Biochemist: A glutamate stands out at this site, a charge on a helix beside greasy neighbours. The target is a bacterial universal stress protein: MAQIKKILCAVDLSEHSPAVADYAKTLAQGLNAQVLCLYVAPSLSQYVGFHVPPSSIENFVGEIVSGADATMNAFLAEQFPGVKVEGRVVTGYAAEEVLNLAEEQGVDLIIMGTHGRTGLDHVLFGSTAEKVVRKSAIPVMTIRYAE
The starting binder is an antibody Fv: VH: EVQLVQSGAEVKKPGASVKVSCKASGYTFTDYSIYWVRQAPGQGLEWIGEIVPENGETNFNEKFKSRATLTVDTSTSTAYLELSSLRSEDTAVYYCARLIPISYWGQGTLVTVSS VL: DIQMTQSPSSLSASVGDRVTITCKASQNIDDLLAWFQQKPGKAPKGLIYSAFLLQSGVPSRFSGSGSGTDFTLTISSLQPEDFATYYCQQLRSRHPTFGQGTKVEIK

Backbone model:
């Protein structure tokens, strides 16, 4: 019998993220598991057109991550009442960070949406979900939201 | 705590120049660009230009490029906007701001141009 | 230049209402959009960066959504202190441009 004790819930904090979180909450309650909720913030590559001195990169990234903590804390309080949950905010490429954290933390199940913020309705999987499903060493549950 | 504190209100005649200061604190001044934005009475926001304090590089809205000068003094963590050849339509509140990655705005400096 | 179009230009709502403001960019700006609040006679105050991330000290009733060209600011339960004008701003280019503003009036 598979043991699921730690669930990685990967969210993009869009209007569809509550639906993904609801499934993670339901499974965590039923399996008496804890949730690690991950948001991958925009990478520094989105700011390439701006002048960010090499010496300031760490401070710049730190501000992005620190600001996103407030958004994550509000999301956790609303979506995961009564569940042992921890929030994580990192910067980077979403699929890579999801897979890296799942390995680092010994996660038993990954839960995520099929599409991100820029999802295309006629595409079965967004690029992040496709990469995670293809490369994950552990089970991945994808949530397709209803309109 | 990031703060941008600007110099006080100015009253000028047409044809004069004005220099507005913006003193930054709570962060490493040379790490982030300073943007200058103005707001005429009852109107929206209009970008004037950007200065990169690390090297002095500037980037201007073409509308202001011939009349605006942006400078910094890194020893005092202060940015300056100088606007010359003032006209009555230059009457506005002038803001300095740090816009990326997270925005912080100065309190604004009212410049009134009247004959 | 990237044009930013807000709608509506003004709205009236009651305390407790859910308020939605939209912002449309003339071209793709990814998530590089900020929202800020301005009260009469006061400096702008940042609310949201990267389209949906809350700045420190901003009440959780404020939220942002959208990506690409279409963005929304939502106030989930309007409070008396939320009477203000709201602006969106793109940061995709080094020439920042602003929406024309949405004035929120409390009934």
């Amino acid at each position: 019998m598979a043991q699921i004790k730690k669930i990685l819930c990967a969210v993009d904090l869009s209007e569809h993220s509550p639906a993904v979180a609801d499934y993670a909450k339901t499974l965590a309650q039923g399996l008496n598991a804890q949730v690690l909720c991950l948001y991958v913030a925009p990478s520094l590559s989105q700011y390439v057109g701006f002048h960010v001195p090499p010496s300031s990169i760490e401070n710049f990234v730190g501000e992005i991550v620190s600001g996103a903590d407030a958004t994550m804390n509000a999301f956790l309080a609303e979506q995961f009442p009564g569940v042992k949950v921890e929030g994580r905010v990192v910067t980077g490429y979403a699929a890579e960070e999801v897979l890296n954290l799942a390995e680092e933390q010994g996660v038993d199940l990954i839960i995520m949406g099929t599409h991100g913020r820029t999802g295309l309705d006629h595409v079965l999987f967004g690029s992040t979900a496709e990469k995670v499903v293809r490369k994950s060493a552990i089970p991945v549950m994808t949530i397709r939201y209803a309109e | 705590e990031v703060q941008l504190v600007q110099s006080g209100a100015e009253v000028k005649k047409p044809g004069a120049s004005v220099k507005v200061s913006c003193k930054a604190s709570g962060y490493t001044f040379t790490d982030y660009s300073i943007y200058w934005v103005r707001q005429a009475p009852g109107q929206g926001l209009e970008w004037i230009g950007e200065i990169v304090p690390e090297n002095g590089e500037t980037n201007f809205n073409e509308k202001f490029k011939s009349r605006a000068t942006l400078t910094v003094d890194t020893s005092t963590s202060t940015a300056y906007l100088e606007l010359s050849s003032l006209r009555s339509e230059d009457t506005a509140v002038y803001y300095c701001a740090r816009l990326i990655p997270i925005s912080y705005w100065g309190q604004g400096t009212l410049v009134t141009v009247s004959s | 230049d990237i044009q930013m179009t807000q709608s509506p230009s003004s709205l009236s709502a009651s305390v407790g209402d859910r308020v939605t403001i939209t912002c449309k960019a003339s071209q793709n700006i990814d998530d590089l959009l900020a929202w800020f609040q301005q009260k009469p006679g006061k400096a702008p105050k940042g609310l949201i960066y990267s389209a949906f991330l809350l700045q420190s000290g901003v009440p959780s009733r404020f939220s942002g959504s959208g990506s690409g060209t279409d963005f929304t600011l939502t106030i989930s339960s309007l409070q008396p202190e939320d009477f203000a004008t709201y602006y969106c701003q793109q940061l995709r280019s080094r020439h920042p441009t602003f929406g024309q503003g949405t004035k929120v009036e409390i009934k």
How do they meet?

Structural biologist: Nothing here is measured; structures and outcomes alike are predictions. Numbering is sequential along each chain, and residues without VH or VL are the target's. That glutamate, E63, forms a salt bridge with VH R98 and a hydrogen bond with VH Y32. CDR-H3 covers neighbouring F60 and I64, while VL reaches the loops carrying Y47 and R117. This design is our reference until a mutant improves on it.

Biochemist: Is the binder improved by VH D31->G, VH Y35->F and VL D31->E?

Structural biologist: The prediction says so, and all three enter the reference. In CDR-H1, glycine gives up the aspartate's hydrogen bond to N59 and its packing on S56. But VH F35 gains contact with F50, and in CDR-L1 the longer acid forms a salt bridge with R117, which aspartate only grazed. Either gain could contribute.

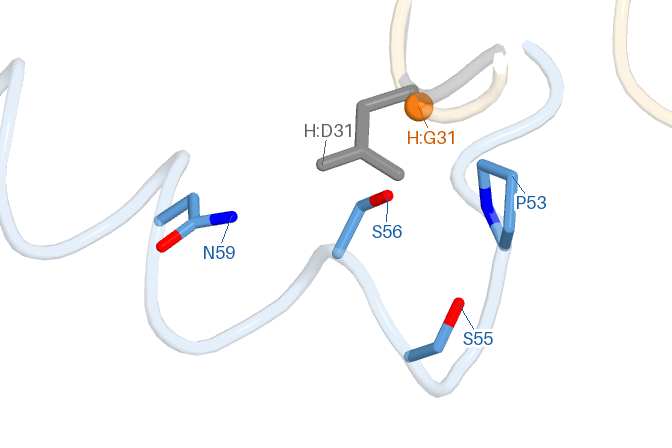
VH D31->G near P53, S56 and N59, with the old side chain gray, the new orange and target residues blue. Here and below, any dashes link polar atoms that lie close in one sampled model; the discussion ignores those that don't recur across predictions.

Biochemist: What's the effect of VH Y32->M, VH P101->I and VH I102->H?

Structural biologist: Negative, as modelled, with no reliable placement on the target. All three original residues touch E63, and VH P101 in CDR-H3 also covers F60 and I64. Methionine cannot supply the tyrosine's hydroxyl, and isoleucine lacks proline's rigidity, so this patch may lose both bonding and shape.

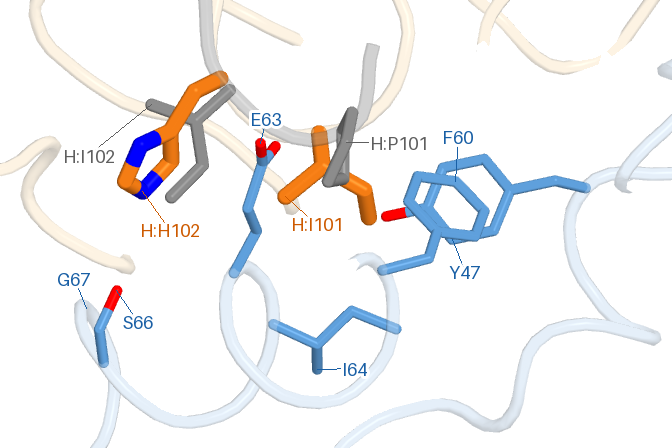
VH P101->I and VH I102->H beside F60, E63 and I64.

Biochemist: Do VH I100->P and VH I102->K reduce affinity?

Structural biologist: No, predicted affinity rises greatly, making this the reference. Proline keeps F60 but releases F50. Lysine rests against E63 as isoleucine did, with no salt bridge evident. The binder shifts, and the VH G31 backbone gains a hydrogen bond to N59. Plausibly, consecutive prolines stiffen CDR-H3 while a positive charge suits the nearby acid, but their contributions can't be separated.

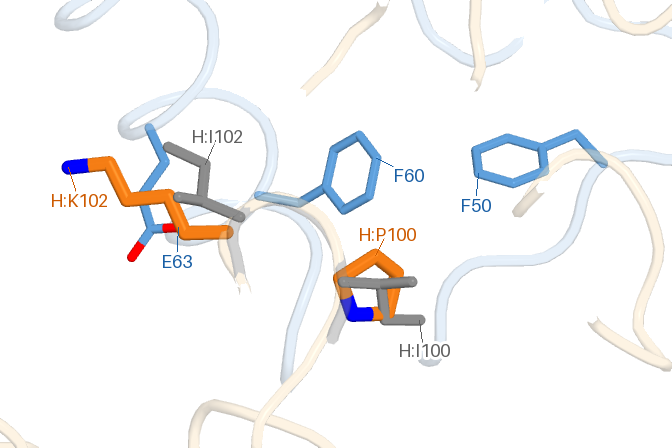
VH I100->P and VH I102->K with F50, F60 and E63.

Biochemist: Do VH S33->D and VL F52->L improve the binder?

Structural biologist: It appears not; predicted binding is far worse. In CDR-L2, the phenylalanine spans L13, Y39, T71 and R117, and the smaller leucine misses T71. Where serine skimmed P53 and S56, aspartate meets F50, a poor partner for a charge. The binder moves, and VH G31 loses its backbone bonds to S56 and N59.

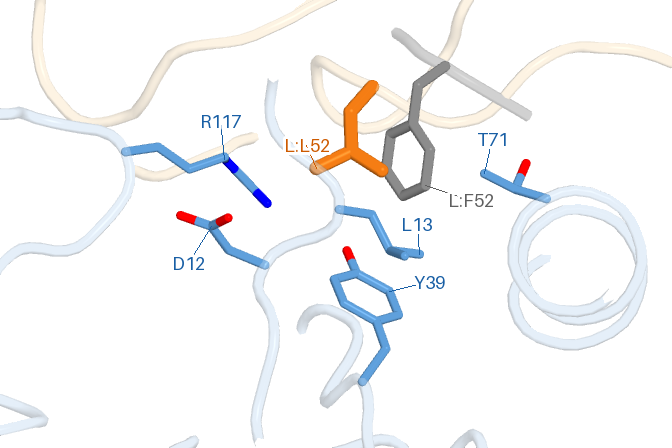
VL F52->L among L13, Y39, T71 and R117.

Biochemist: What's the effect of VH G31->R with VL F52->I?

Structural biologist: Strongly negative in the prediction. Arginine retains the backbone bond to S56 but not N59. Isoleucine holds L13 and Y39 yet loses T71 and R117, and the shifted binder pulls VH K102 off E63. Both aliphatic replacements for VL F52 reach less of the target, suggesting that the ring fits better, though neither comes alone.

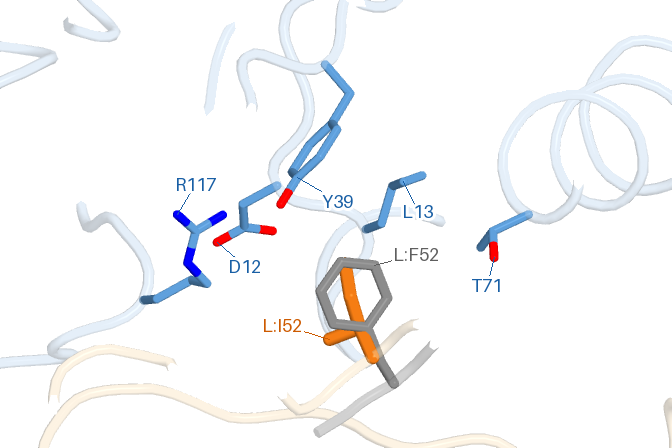
VL F52->I with L13, Y39, T71 and R117.

Biochemist: Is affinity lowered by VH T30->R and VL L53->D?

Structural biologist: Yes, computed affinity falls steeply, and the binding position becomes uncertain. The threonine merely brushes S55, whereas the CDR-L2 leucine lies on I64, G67 and A68. That helix surface offers a carboxylate no compensating charge, so I suspect the aspartate, without clearing the arginine.

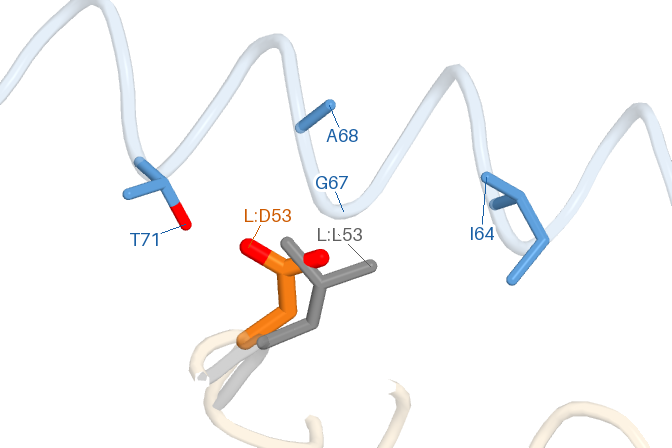
VL L53->D, overlaid on the reference's pose, beside I64, G67 and A68.

Biochemist: Is the binder better with VL L32->V and VL Y49->R?

Structural biologist: Apparently not; it is predicted to be much worse, with no convincing docking. The leucine packs against Y47 and F50, which shorter valine may struggle to reach. The framework tyrosine lies on E63 and I64 and hydrogen bonds to the E63 backbone. Arginine offers a complementary charge, but perhaps cannot replace that ring's fit.

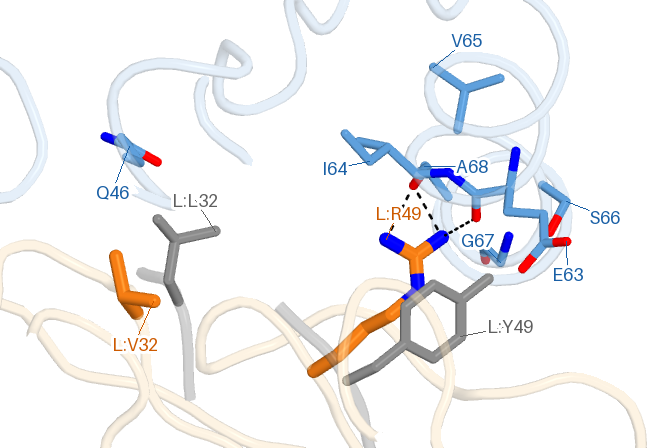
VL Y49->R and VL L32->V with Q46, E63, I64 and G67.

Biochemist: How do VH P100->K and VH K102->F affect binding?

Structural biologist: Negatively, and the modelled loss is large. The new lysine still touches F60, but phenylalanine settles on G67 instead of E63. VL Y49 also loses its hold on E63. Removing the proline may loosen CDR-H3, and moving the positive charge within the loop doesn't seem to compensate.

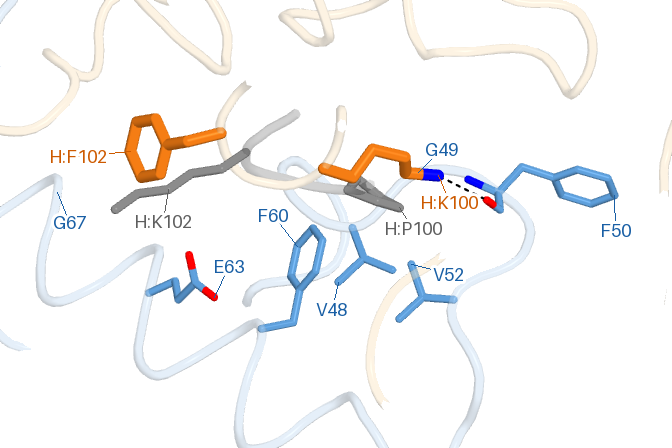
VH P100->K and VH K102->F around F60, E63 and G67.

Biochemist: Do VH Y32->H, VH P101->F and VL Y49->T reduce affinity?

Structural biologist: Yes, sharply by prediction, and the complex can't be placed with confidence. Both tyrosines hydrogen bond to E63, and their shorter replacements may not reach. Phenylalanine could also crowd the proline's seat on F60 and I64.

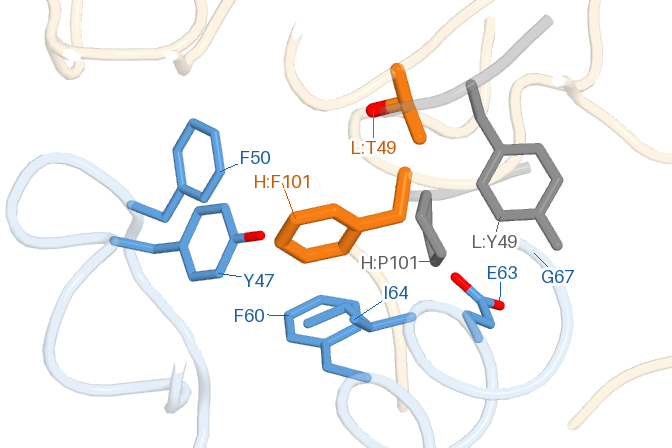
VH P101->F and VL Y49->T near F60, E63 and I64.

Biochemist: Is the binder improved by VH E50->P, VH P101->A and VL E31->G?

Structural biologist: It seems not; computed binding worsens greatly. Alanine keeps F60 and I64 but loses E63. In the reference, VL E31 now packs on and hydrogen bonds to Y47, and glycine can do neither. VH E50 only grazes P53, though proline there could distort the CDR-H2 backbone. The binder also shifts, so the cause is unclear.

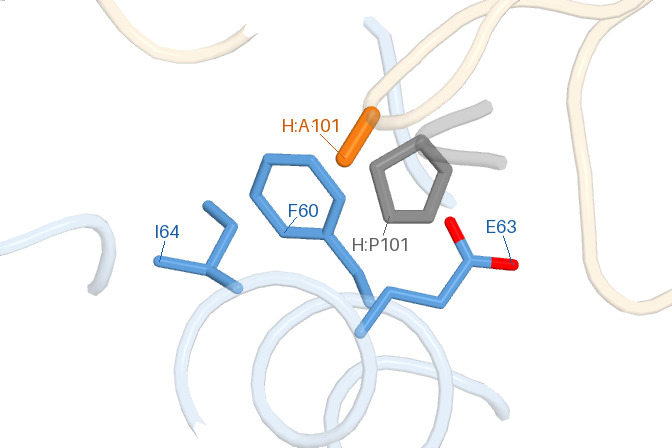
VH P101->A against F60, E63 and I64.

Biochemist: What's the effect of VH G31->D and VL L91->E?

Structural biologist: Negative, by a wide predicted margin. The restored aspartate packs and hydrogen bonds at S56 and N59, where glycine used only backbone, but the binder moves and CDR-H2 loses packing on P53 and S55. In CDR-L3, a glancing contact with F50 becomes one with Y47. These contacts hardly explain the loss; a charge replacing leucine near aromatic rings might.

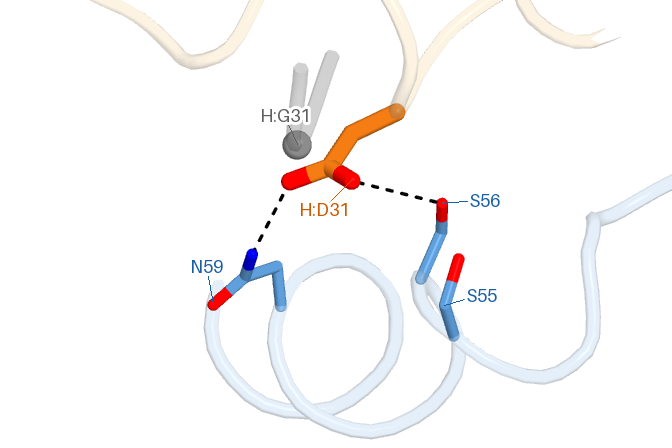
VH G31->D beside S55, S56 and N59.

Biochemist: Does affinity drop with VL L32->R and VL S50->R?

Structural biologist: Yes, a great deal in the prediction. VL R50 packs on Y47 and I64, where serine scarcely reached I64. But VL R32 only skims Q46 through G49, abandoning the leucine's packing on Y47 and F50. VL D30 and VL E31 lose Y47 too. Two long cations probably disrupt the cradle around that ring.

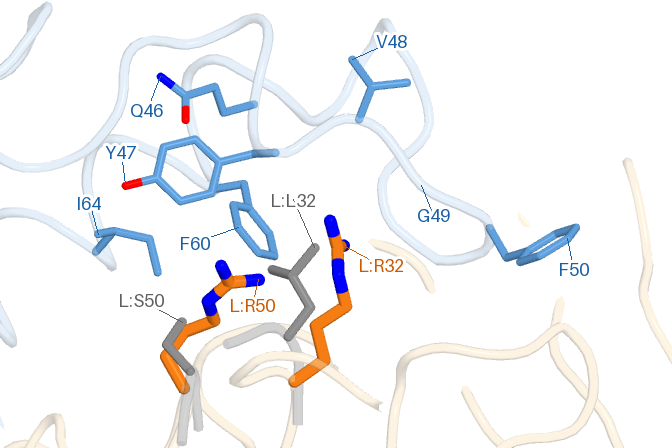
VL L32->R and VL S50->R around Y47, F50 and I64.

Biochemist: Do VL Y49->L and VL L53->I make a better binder?

Structural biologist: Seemingly not; predicted binding is far poorer, with no dependable arrangement. Leucine lacks the hydroxyl for bonding to the E63 backbone, and isoleucine branches nearer its own backbone, possibly fitting less well over G67 and A68. Hydrophobicity alone seems insufficient on this helix.

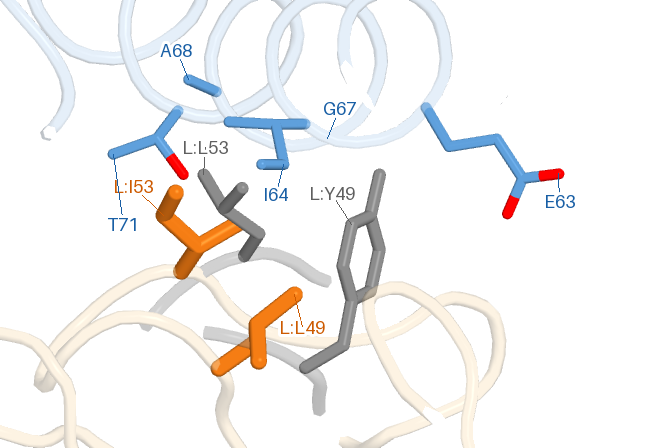
VL L53->I and VL Y49->L along E63, I64, G67 and A68.

Biochemist: What comes of VH Y32->K, VH P100->F and VL L91->M?

Structural biologist: Harm, severe as computed, and the docking is again uncertain. Lysine might pair with E63, but it sacrifices the ring lying on N59 and E63. Phenylalanine replaces a compact, rigid contact on F60 with a bulky one. VL L91 hardly touches F50, so methionine's part is hard to judge.

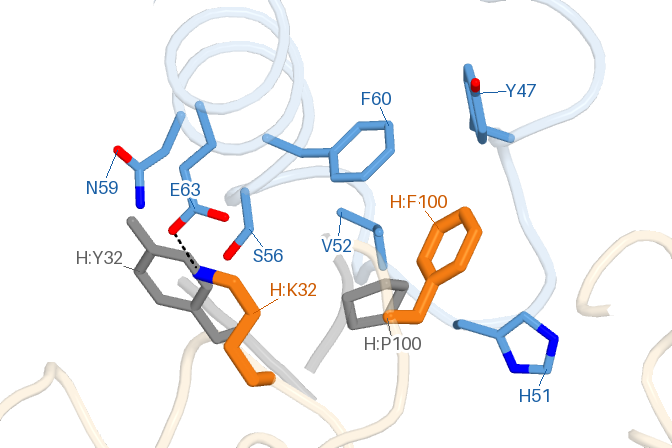
VH Y32->K and VH P100->F near N59, F60 and E63.

Biochemist: Do VL D30->I and VL R92->Y reduce affinity?

Structural biologist: Yes, expected affinity falls heavily. Isoleucine packs on Y47 as aspartate did. The CDR-L3 arginine, however, lies against Y47 and hydrogen bonds to the V48 backbone, while tyrosine only rests on G49. VL E31 leaves Y47 for a salt bridge with R117, which apparently doesn't repay the weakened grip on this loop.

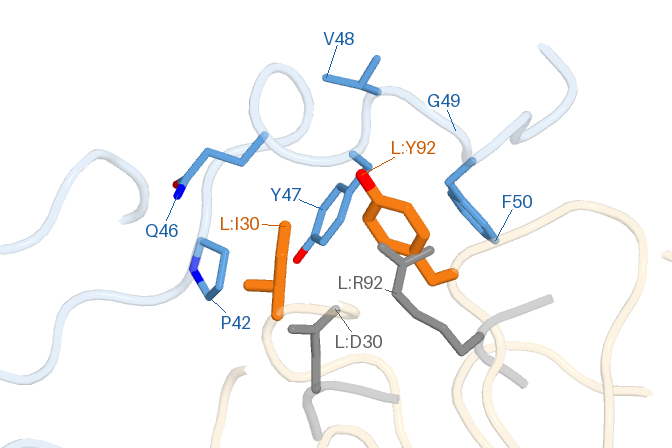
VL R92->Y and VL D30->I by Y47, V48 and G49.

Biochemist: Is the binder improved by VL L32->F, VL L53->F and VL R94->G?

Structural biologist: It appears not; modelled binding is much weaker. VL F32 keeps Y47 but loses F50. VL F53 reaches Y39 and T71 at the expense of I64, and glycine forfeits the arginine's contact with H51. The larger rings may displace the binder, which shifts and loses CDR-H1 contacts with N59.

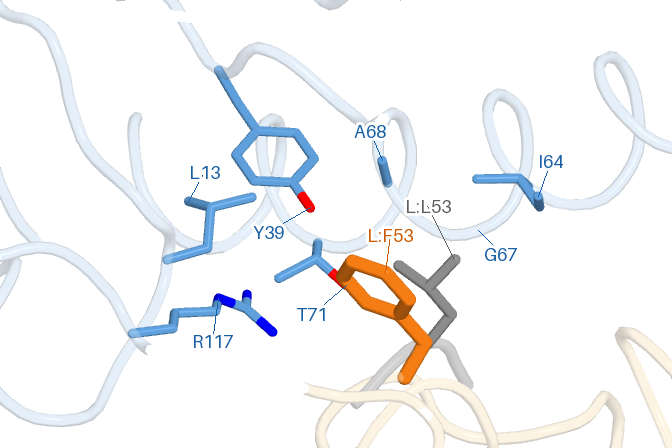
VL L53->F among Y39, I64, G67, A68 and T71.

Biochemist: Which design comes out best overall?

Structural biologist: The third mutant, carrying VH D31->G, VH Y35->F, VH I100->P, VH I102->K and VL D31->E. It is predicted to bind far better than the start, with a confidently modelled interface: VH: EVQLVQSGAEVKKPGASVKVSCKASGYTFTGYSIFWVRQAPGQGLEWIGEIVPENGETNFNEKFKSRATLTVDTSTSTAYLELSSLRSEDTAVYYCARLPPKSYWGQGTLVTVSS VL: DIQMTQSPSSLSASVGDRVTITCKASQNIDELLAWFQQKPGKAPKGLIYSAFLLQSGVPSRFSGSGSGTDFTLTISSLQPEDFATYYCQQLRSRHPTFGQGTKVEIK

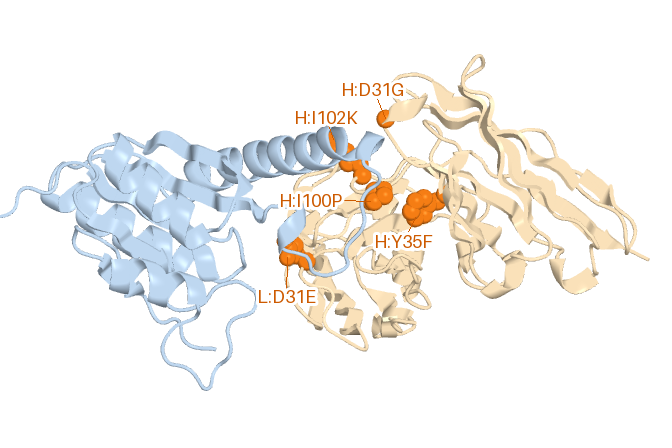
The final complex, with the target pale blue, the binder pale orange and side chains differing from the start as orange spheres.

Biochemist: So what does this target want?

Structural biologist: Changes always come in groups, so single-position preferences are inferences. The predictions favor surrounding E63 with VH R98 for the salt bridge, VH K102 alongside, and tyrosines at VH 32 and VL 49 for packing and hydrogen bonds. They favor compact prolines at VH 100 and 101 over the F60 patch, and glycine at VH 31, its backbone meeting S56 and N59.

In VL, they favor leucine at 53 on the helix and an aromatic ring at 52 between L13, Y39, T71 and R117. The Y47 loop suits VL L32 for packing, with VL E31 and VL R92 supplying hydrogen bonds.

They disfavor replacing those tyrosines or prolines, putting charges on hydrophobic patches, and resizing those leucines, even when the mutant gains contacts elsewhere.